User: Which surface of small ribosomal subunit protein bS6, from Nitrospirota, does this nanobody cover?

Target: MNFYETAVILNPNSSENEMKSAIDKISSLITSNGGEILKIDNWGKRKLSYELNKQKYGLYIFFLFRSPAGTIRKIEDYFKVYDIVVKFLVIRLSKPQIATIPKNLFGDAPVNPDDINKVKEG

Starting nanobody: QVQLVESGGGLVQPGGSLRLSCAASGFNFRLSAIGWYRQAPGKQRELVARFFPLGGTEYADSVKGRFTISGDNAKNTVYLQMNSLKPEDTAVYYCNAQVFGPYFSGGGYDYWGQGTQVTVSS

Predicted complex (target, then binder):
């Protein structure tokens, strides 16, 4: 089991329902292939520094998950053929980064809400 | 430990140029939104420019066409090229990172640098 972060750019012309369906589909692909979603963030529409298929904007969705390494190939293969996905990046977390993951993101683990909100400001 | 170290500030005449740098460590640089805010005396801190994963960008209207943000993944560094500087650009410029990953709870955590002074004066 490895931990991964992924940024996914969706077609900016997608409806809210299409976006929600895409997020659910990506999540199901992860979970049905031995993975677990820990966190999903929607950063909304952002301007791109370049045009992509005549689009100047993209819808940014981020996923934090864990899975077997073999699941990543399946996810990336799906992203290549799923029309709503314009671009993506998958990065494996390092051991120090894994050690900082709040335990409450693992479901049945004991939860301390204060640990989730602790942030170091620079 | 998340660290953001700014450099490149200084005194410059109107019409001049400066390049700010923000060296980042302690998080996944390629999956973070990193940028610059500024604060002039007696004013609230405002967004100047932000660089998003996969090449998204955002600029304040007051700097469009004059300022360019860019990133160097190999050096984990974000640059702000500031051209055609005006007295109104005088402020302390802060590097900011909105980090996705294990540090997030419900949307993202902000980290700030110490700031670097930019003064545009004849």

Advisor: It covers a face of the target's sheet, with neighbouring loop and helix residues. Binder L31 and L54 lie against a largely hydrophobic patch that includes target A7, I9 and L89. CDR2 follows target R46 to Y50, while binder F100 in CDR3 rests on target E5, F62 and L64. Numbering is sequential along each chain, with no antibody scheme. All structures and binding effects here are computed, not measured.

User: What does Y103R+G106A+Y111K do to the binder?

Advisor: It is expected to hurt. None of these CDR3 positions has a lasting target contact beforehand, and afterwards the complex cannot be placed reliably. The swaps add positive charge and restrict a flexible glycine, but the contacts do not explain the loss.

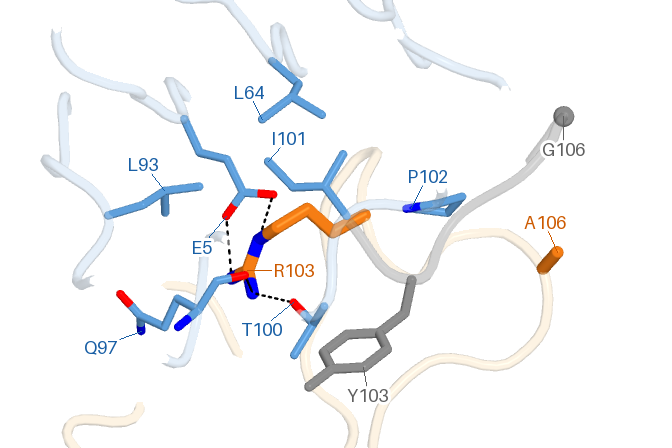
Y103R and G106A near target L93, Q97 and T100, with old side chains gray, new ones orange and target residues blue. Throughout, dashed lines are the polar contacts of just the one model drawn; the description keeps to bonds found in a majority of the models.

User: And L54N+P102K?

Advisor: Predicted affinity decreases, and no dependable pose emerges. Binder L54 normally nestles against target A7, I9, K87, F88 and L89, while binder P102 only grazes target E5. A polar asparagine plausibly suits that greasy patch poorly, though the lysine may contribute.

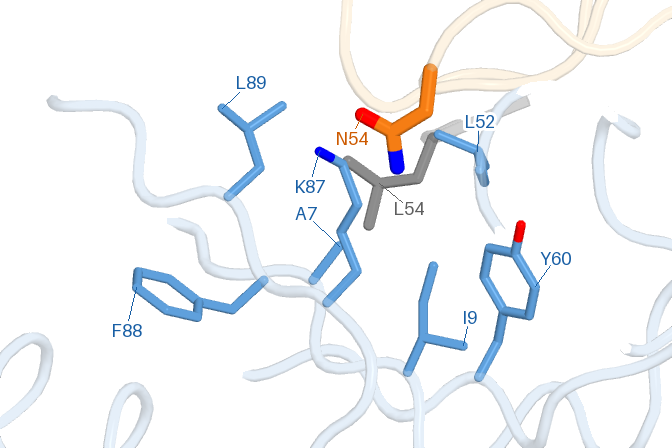
L54N beside target A7, I9, F88 and L89.

User: How about L54F+F100Y+D110E?

Advisor: This is a poorer predicted binder. In CDR2, L54 covers the hydrophobic patch; in CDR3, F100 meets target F62 and L64, and D110 has no regular partner. Both contacting side chains grow, but without a trustworthy pose, no single swap can be blamed.

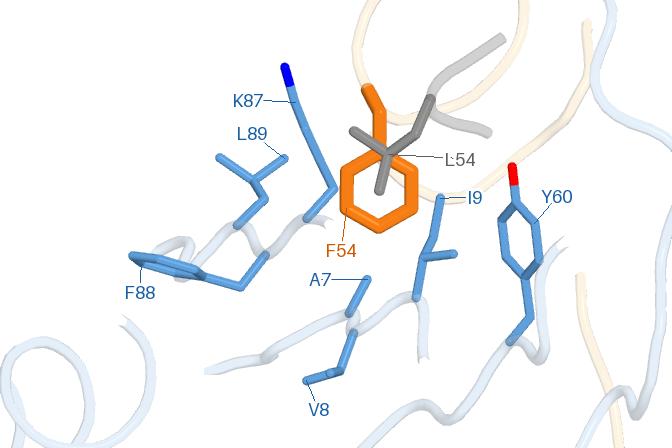
L54F with target A7, I9, K87 and L89.

User: What happens with N28L+L54Y?

Advisor: It gives a predicted loss, with the binding geometry unresolved. Binder N28 in CDR1 hydrogen-bonds to target E5 and Q97, which a leucine side chain cannot do. Tyrosine also brings bulk and a hydroxyl to the hydrophobic patch. Either could matter.

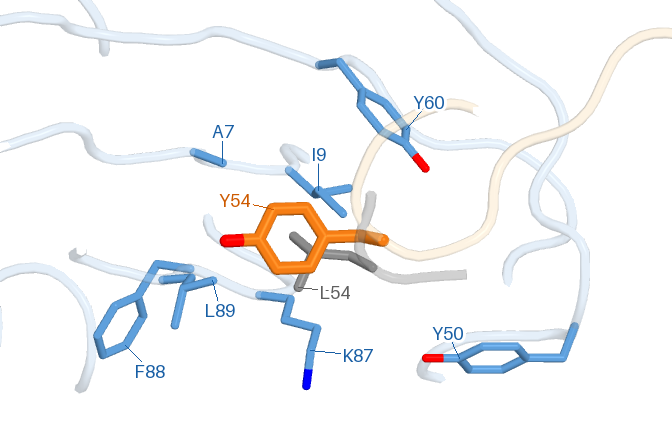
L54Y among target I9, Y50, F88 and L89.

User: And F52D+L54Y+Q98Y?

Advisor: This design is expected to be a weaker binder, again without a reliable pose. Binder F52 in CDR2 lies against target W43, R46 and Y60, and aspartate would give up that aromatic surface. Tyrosine again replaces binder L54, while binder Q98 has no persistent contact to lose. The effects cannot be separated.

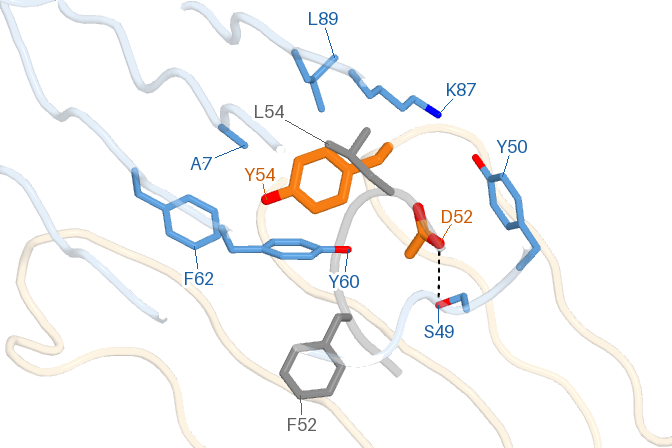
L54Y and F52D near target Y50, Y60, F62 and L89.

User: What about T57A+S105D?

Advisor: Predicted affinity is essentially unchanged, so the starting nanobody remains the parent sequence. Binder A57 keeps threonine's main-chain hydrogen bond with target K47 and also touches target S49, suggesting that the backbone matters most here. Binder 105 stays unengaged. As the pose shifts, binder P102 reaches target L64 and binder L54 loses its backbone bond to target Y50.

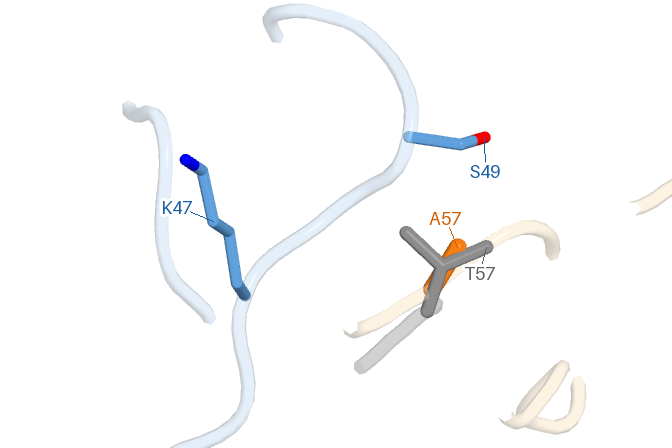
T57A alongside target K47 and S49.

User: What comes of F100Y+P102L+G107D?

Advisor: A large predicted gain, making this the parent sequence. The pose moves, and binder Y100 keeps target E5 and L64, leaves F62, and reaches L93, T100, I101 and P102. It hydrogen-bonds to target T100 and the Q97 backbone, a job suited to tyrosine's hydroxyl, while its own backbone bonds to target K39.

Binder L102 leans on target W43 and K120, and its backbone bonds to target K39 and D41. Unlike proline, leucine has a backbone NH to donate. Binder D107 finds no partner. The contacts point to the first two swaps, though neither is isolated.

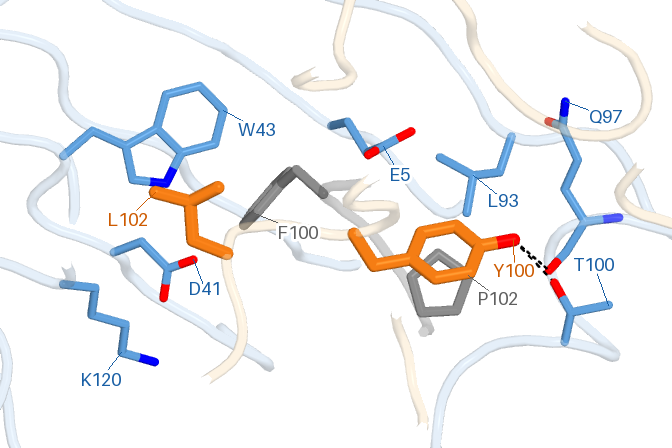
F100Y and P102L with target D41, W43, Q97 and T100.

User: How does R50Q+T57V+G101L compare with that?

Advisor: Predicted affinity decreases sharply. Binder 50 loses only a faint contact with the target's tail. Binder V57 keeps the main-chain bond to target K47 but lacks the hydroxyl for a second one. Binder L101, like the glycine, merely brushes the sheet near target D41 and F62. Binder L31 and P53 both lose packing, so the added bulk may unsettle neighbouring loops.

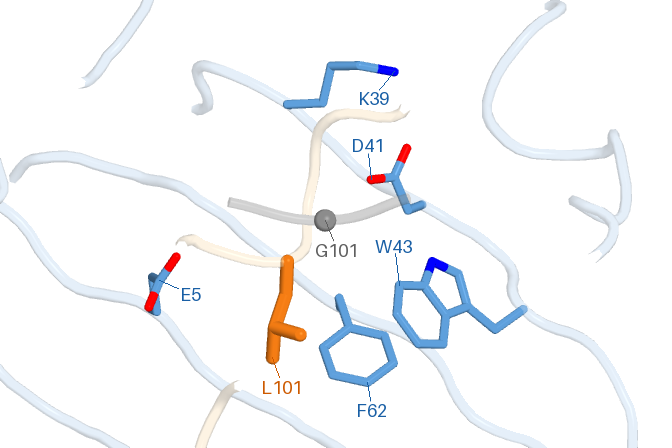
G101L facing target K39, D41, W43 and F62.

User: And F27E+G55S+L102F?

Advisor: It is expected to hurt badly, and the pose becomes uncertain. Binder F27 only skims target Q97, but G55 hydrogen-bonds through its backbone to target S49, and L102 sits against target W43. Serine might strain the CDR2 turn, phenylalanine might crowd CDR3, or glutamate might disturb CDR1.

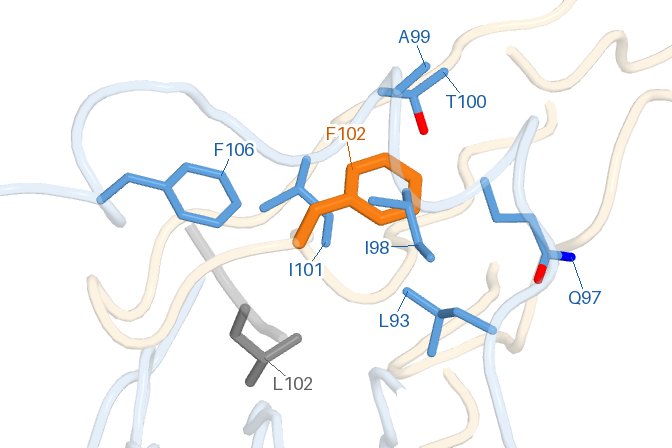
L102F laid onto the parent sequence's pose, with target L93, Q97, T100 and I101.

User: What does F104E+D107S do?

Advisor: It is expected to help, and becomes the parent sequence. Neither CDR3 position holds a consistent target contact before or after, although binder L54 gains contact with target A7. Replacing an unengaged hydrophobic ring may suit the loop, but the contacts leave the gain largely unexplained.

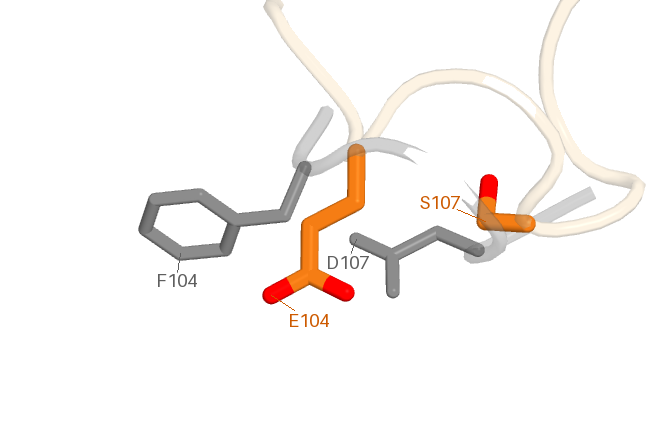
F104E and D107S, with no target residue close enough to draw.

User: What about S32A+L54F?

Advisor: That is a much poorer predicted binder. Binder 32 in CDR1 stays off the target, and F54 keeps the leucine's partners. Elsewhere, binder L102 loses target W43 and its backbone bond to K39, though it now rests against K39, and binder T57 loses a bond to target K47. New contacts from binder P53 to target Y60 and binder Y109 to target N104 apparently do not compensate.

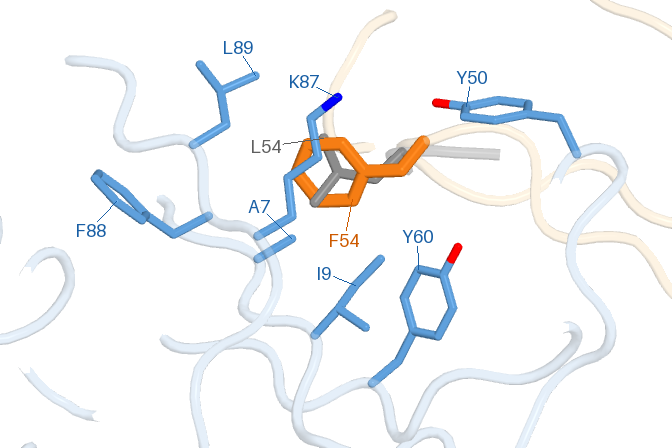
L54F against target A7, I9, F88 and L89.

User: And S32A+L54F+Y103R?

Advisor: Predicted affinity increases over the parent sequence, and all three swaps carry forward. Binder A32 remains unengaged and F54 covers the same patch. Binder R103 gives up tyrosine's contacts with target K39 and P102, yet it alone separates this design from the previous one. Its benefit may be indirect, since binder L102 now keeps target W43 and binder N28 lies closer against target E5. Y103R also appears in the first design's predicted loss, so context seems important.

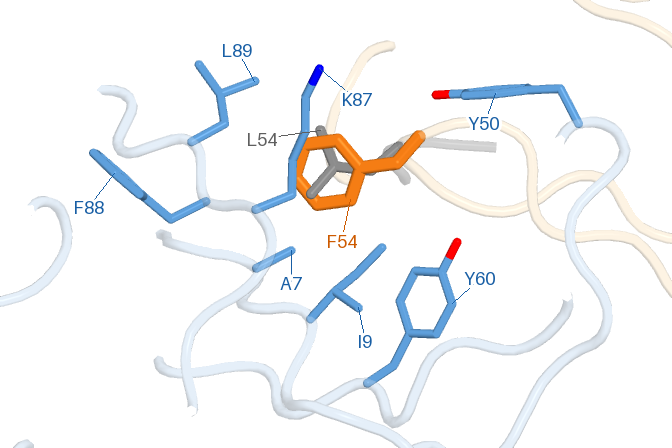
L54F with target Y50, Y60, K87 and L89.

User: What happens with P53I+L102S?

Advisor: A large predicted loss, with no credible placement. Binder P53 fits against target A7, W43 and Y60, and its ring probably helps shape CDR2. Isoleucine removes that constraint, while serine removes most of the nonpolar surface that binder L102 offers target W43.

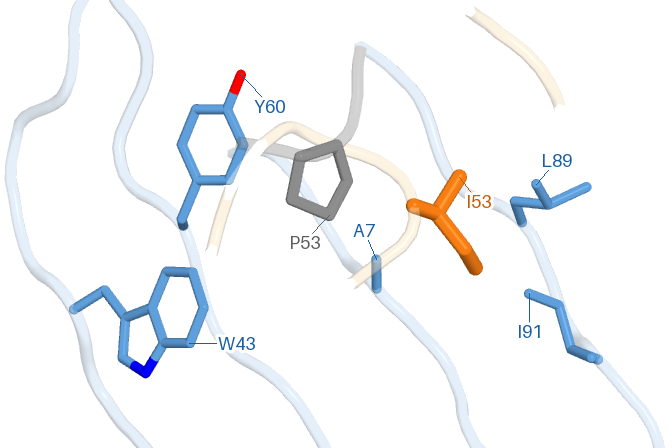
P53I near target A7, W43 and Y60.

User: How about F54L+T57P+Y109D?

Advisor: This is expected to be a far weaker binder. Binder L54 still covers the patch, but P57 has no backbone NH and loses the bond with target K47. Binder D109 abandons tyrosine's contacts with target T100 and P102. The pose shifts, and binder N28 loses target E5 and Q97. Since leucine serves in earlier parent sequences, the other swaps are likelier causes.

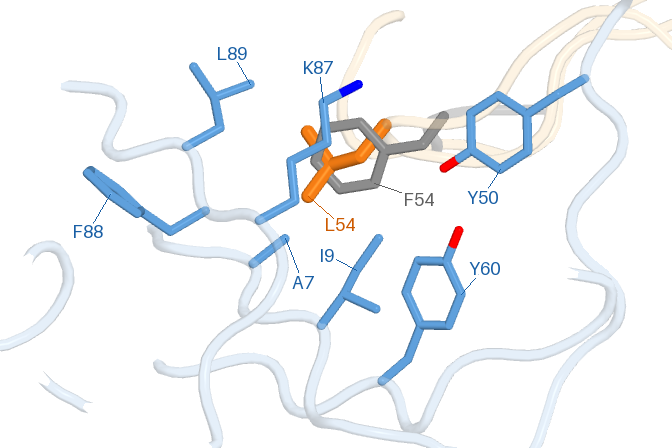
F54L beside target A7, I9, Y50 and L89.

User: And G56S+Y109T?

Advisor: Predicted affinity holds about level, so the parent sequence stays. Binder S56 trades glycine's backbone bond to target Y60 for packing there and a bond to the target K47 backbone. Binder T109 retains only a glancing contact with target P102. Gains and losses may cancel, and tyrosine seems dispensable at 109.

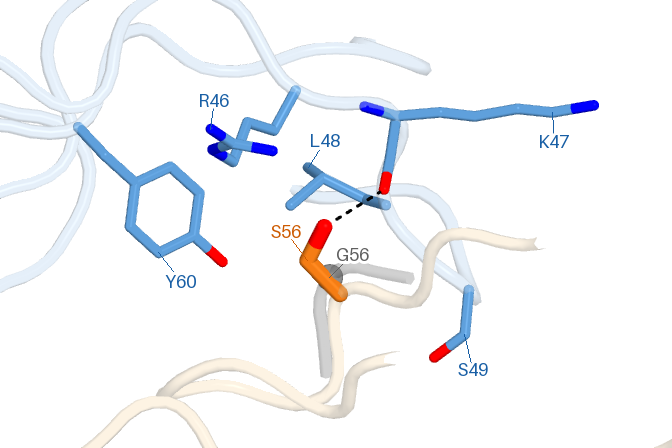
G56S near target R46, K47, S49 and Y60.

User: What does G26L+F52L+Y109R do?

Advisor: Predicted affinity decreases steeply, leaving no well-defined complex. Beforehand, binder G26 is just within reach of target Q97, F52 meets target W43, R46 and Y60, and Y109 rests on target T100 and P102. Losing the flat ring at 52 is a plausible cause, though the other swaps could contribute.

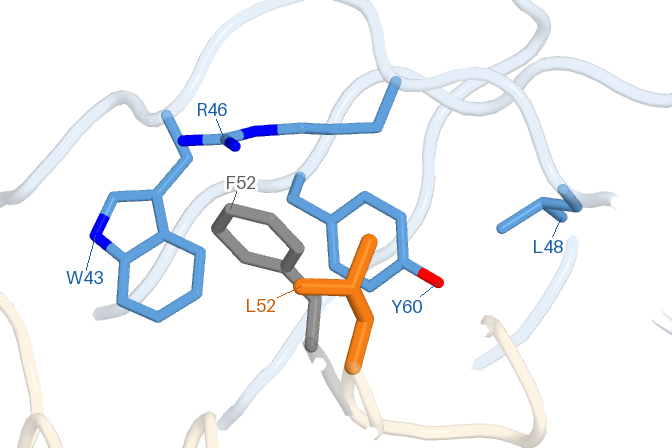
F52L with target W43, R46, L48 and Y60.

User: Which design comes out best overall?

Advisor: The one from S32A+L54F+Y103R, a much better predicted binder than the start. In full, it carries S32A+L54F+F100Y+P102L+Y103R+F104E+G107S.

Final nanobody: QVQLVESGGGLVQPGGSLRLSCAASGFNFRLAAIGWYRQAPGKQRELVARFFPFGGTEYADSVKGRFTISGDNAKNTVYLQMNSLKPEDTAVYYCNAQVYGLRESGSGYDYWGQGTQVTVSS

Its modelled interface is confident. It also shows a salt bridge from binder E104 to target R46, and hydrogen bonds from binder S105 and S107 to target D41 and K39, respectively. These are not evident when E104 and S107 first appear, so they are uncertain explanations for that gain.

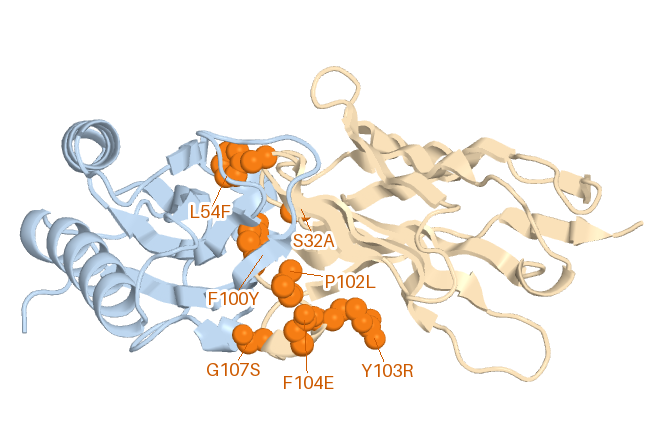
The final complex, with the target pale blue, the binder pale orange and side chains differing from the start as orange spheres.

User: So what does this target want from a binder?

Advisor: The predictions favor hydrophobic cover for target A7, I9 and L89, from binder L31 and either leucine or, in the right context, phenylalanine at 54. Binder F52 and P53 supply rings against target W43 and Y60. Binder G55 and residue 57 pair with the backbone of target S49 and K47, while binder E58 offers target R46 a negative charge and binder N28 bonds to target E5 and Q97.

In CDR3, they favor Y100, combining a ring and a hydroxyl near target Q97 and T100, together with L102, which offers a backbone bond to target D41 and a nonpolar side chain to W43. R103, E104 and S107 are favored in this setting for less certain reasons.

They disfavor designs with asparagine or tyrosine at binder 54, proline at 57, bulk at 101, or replacements for F52, P53 or L102. Each of those swaps comes with others, so these cautions are inferences.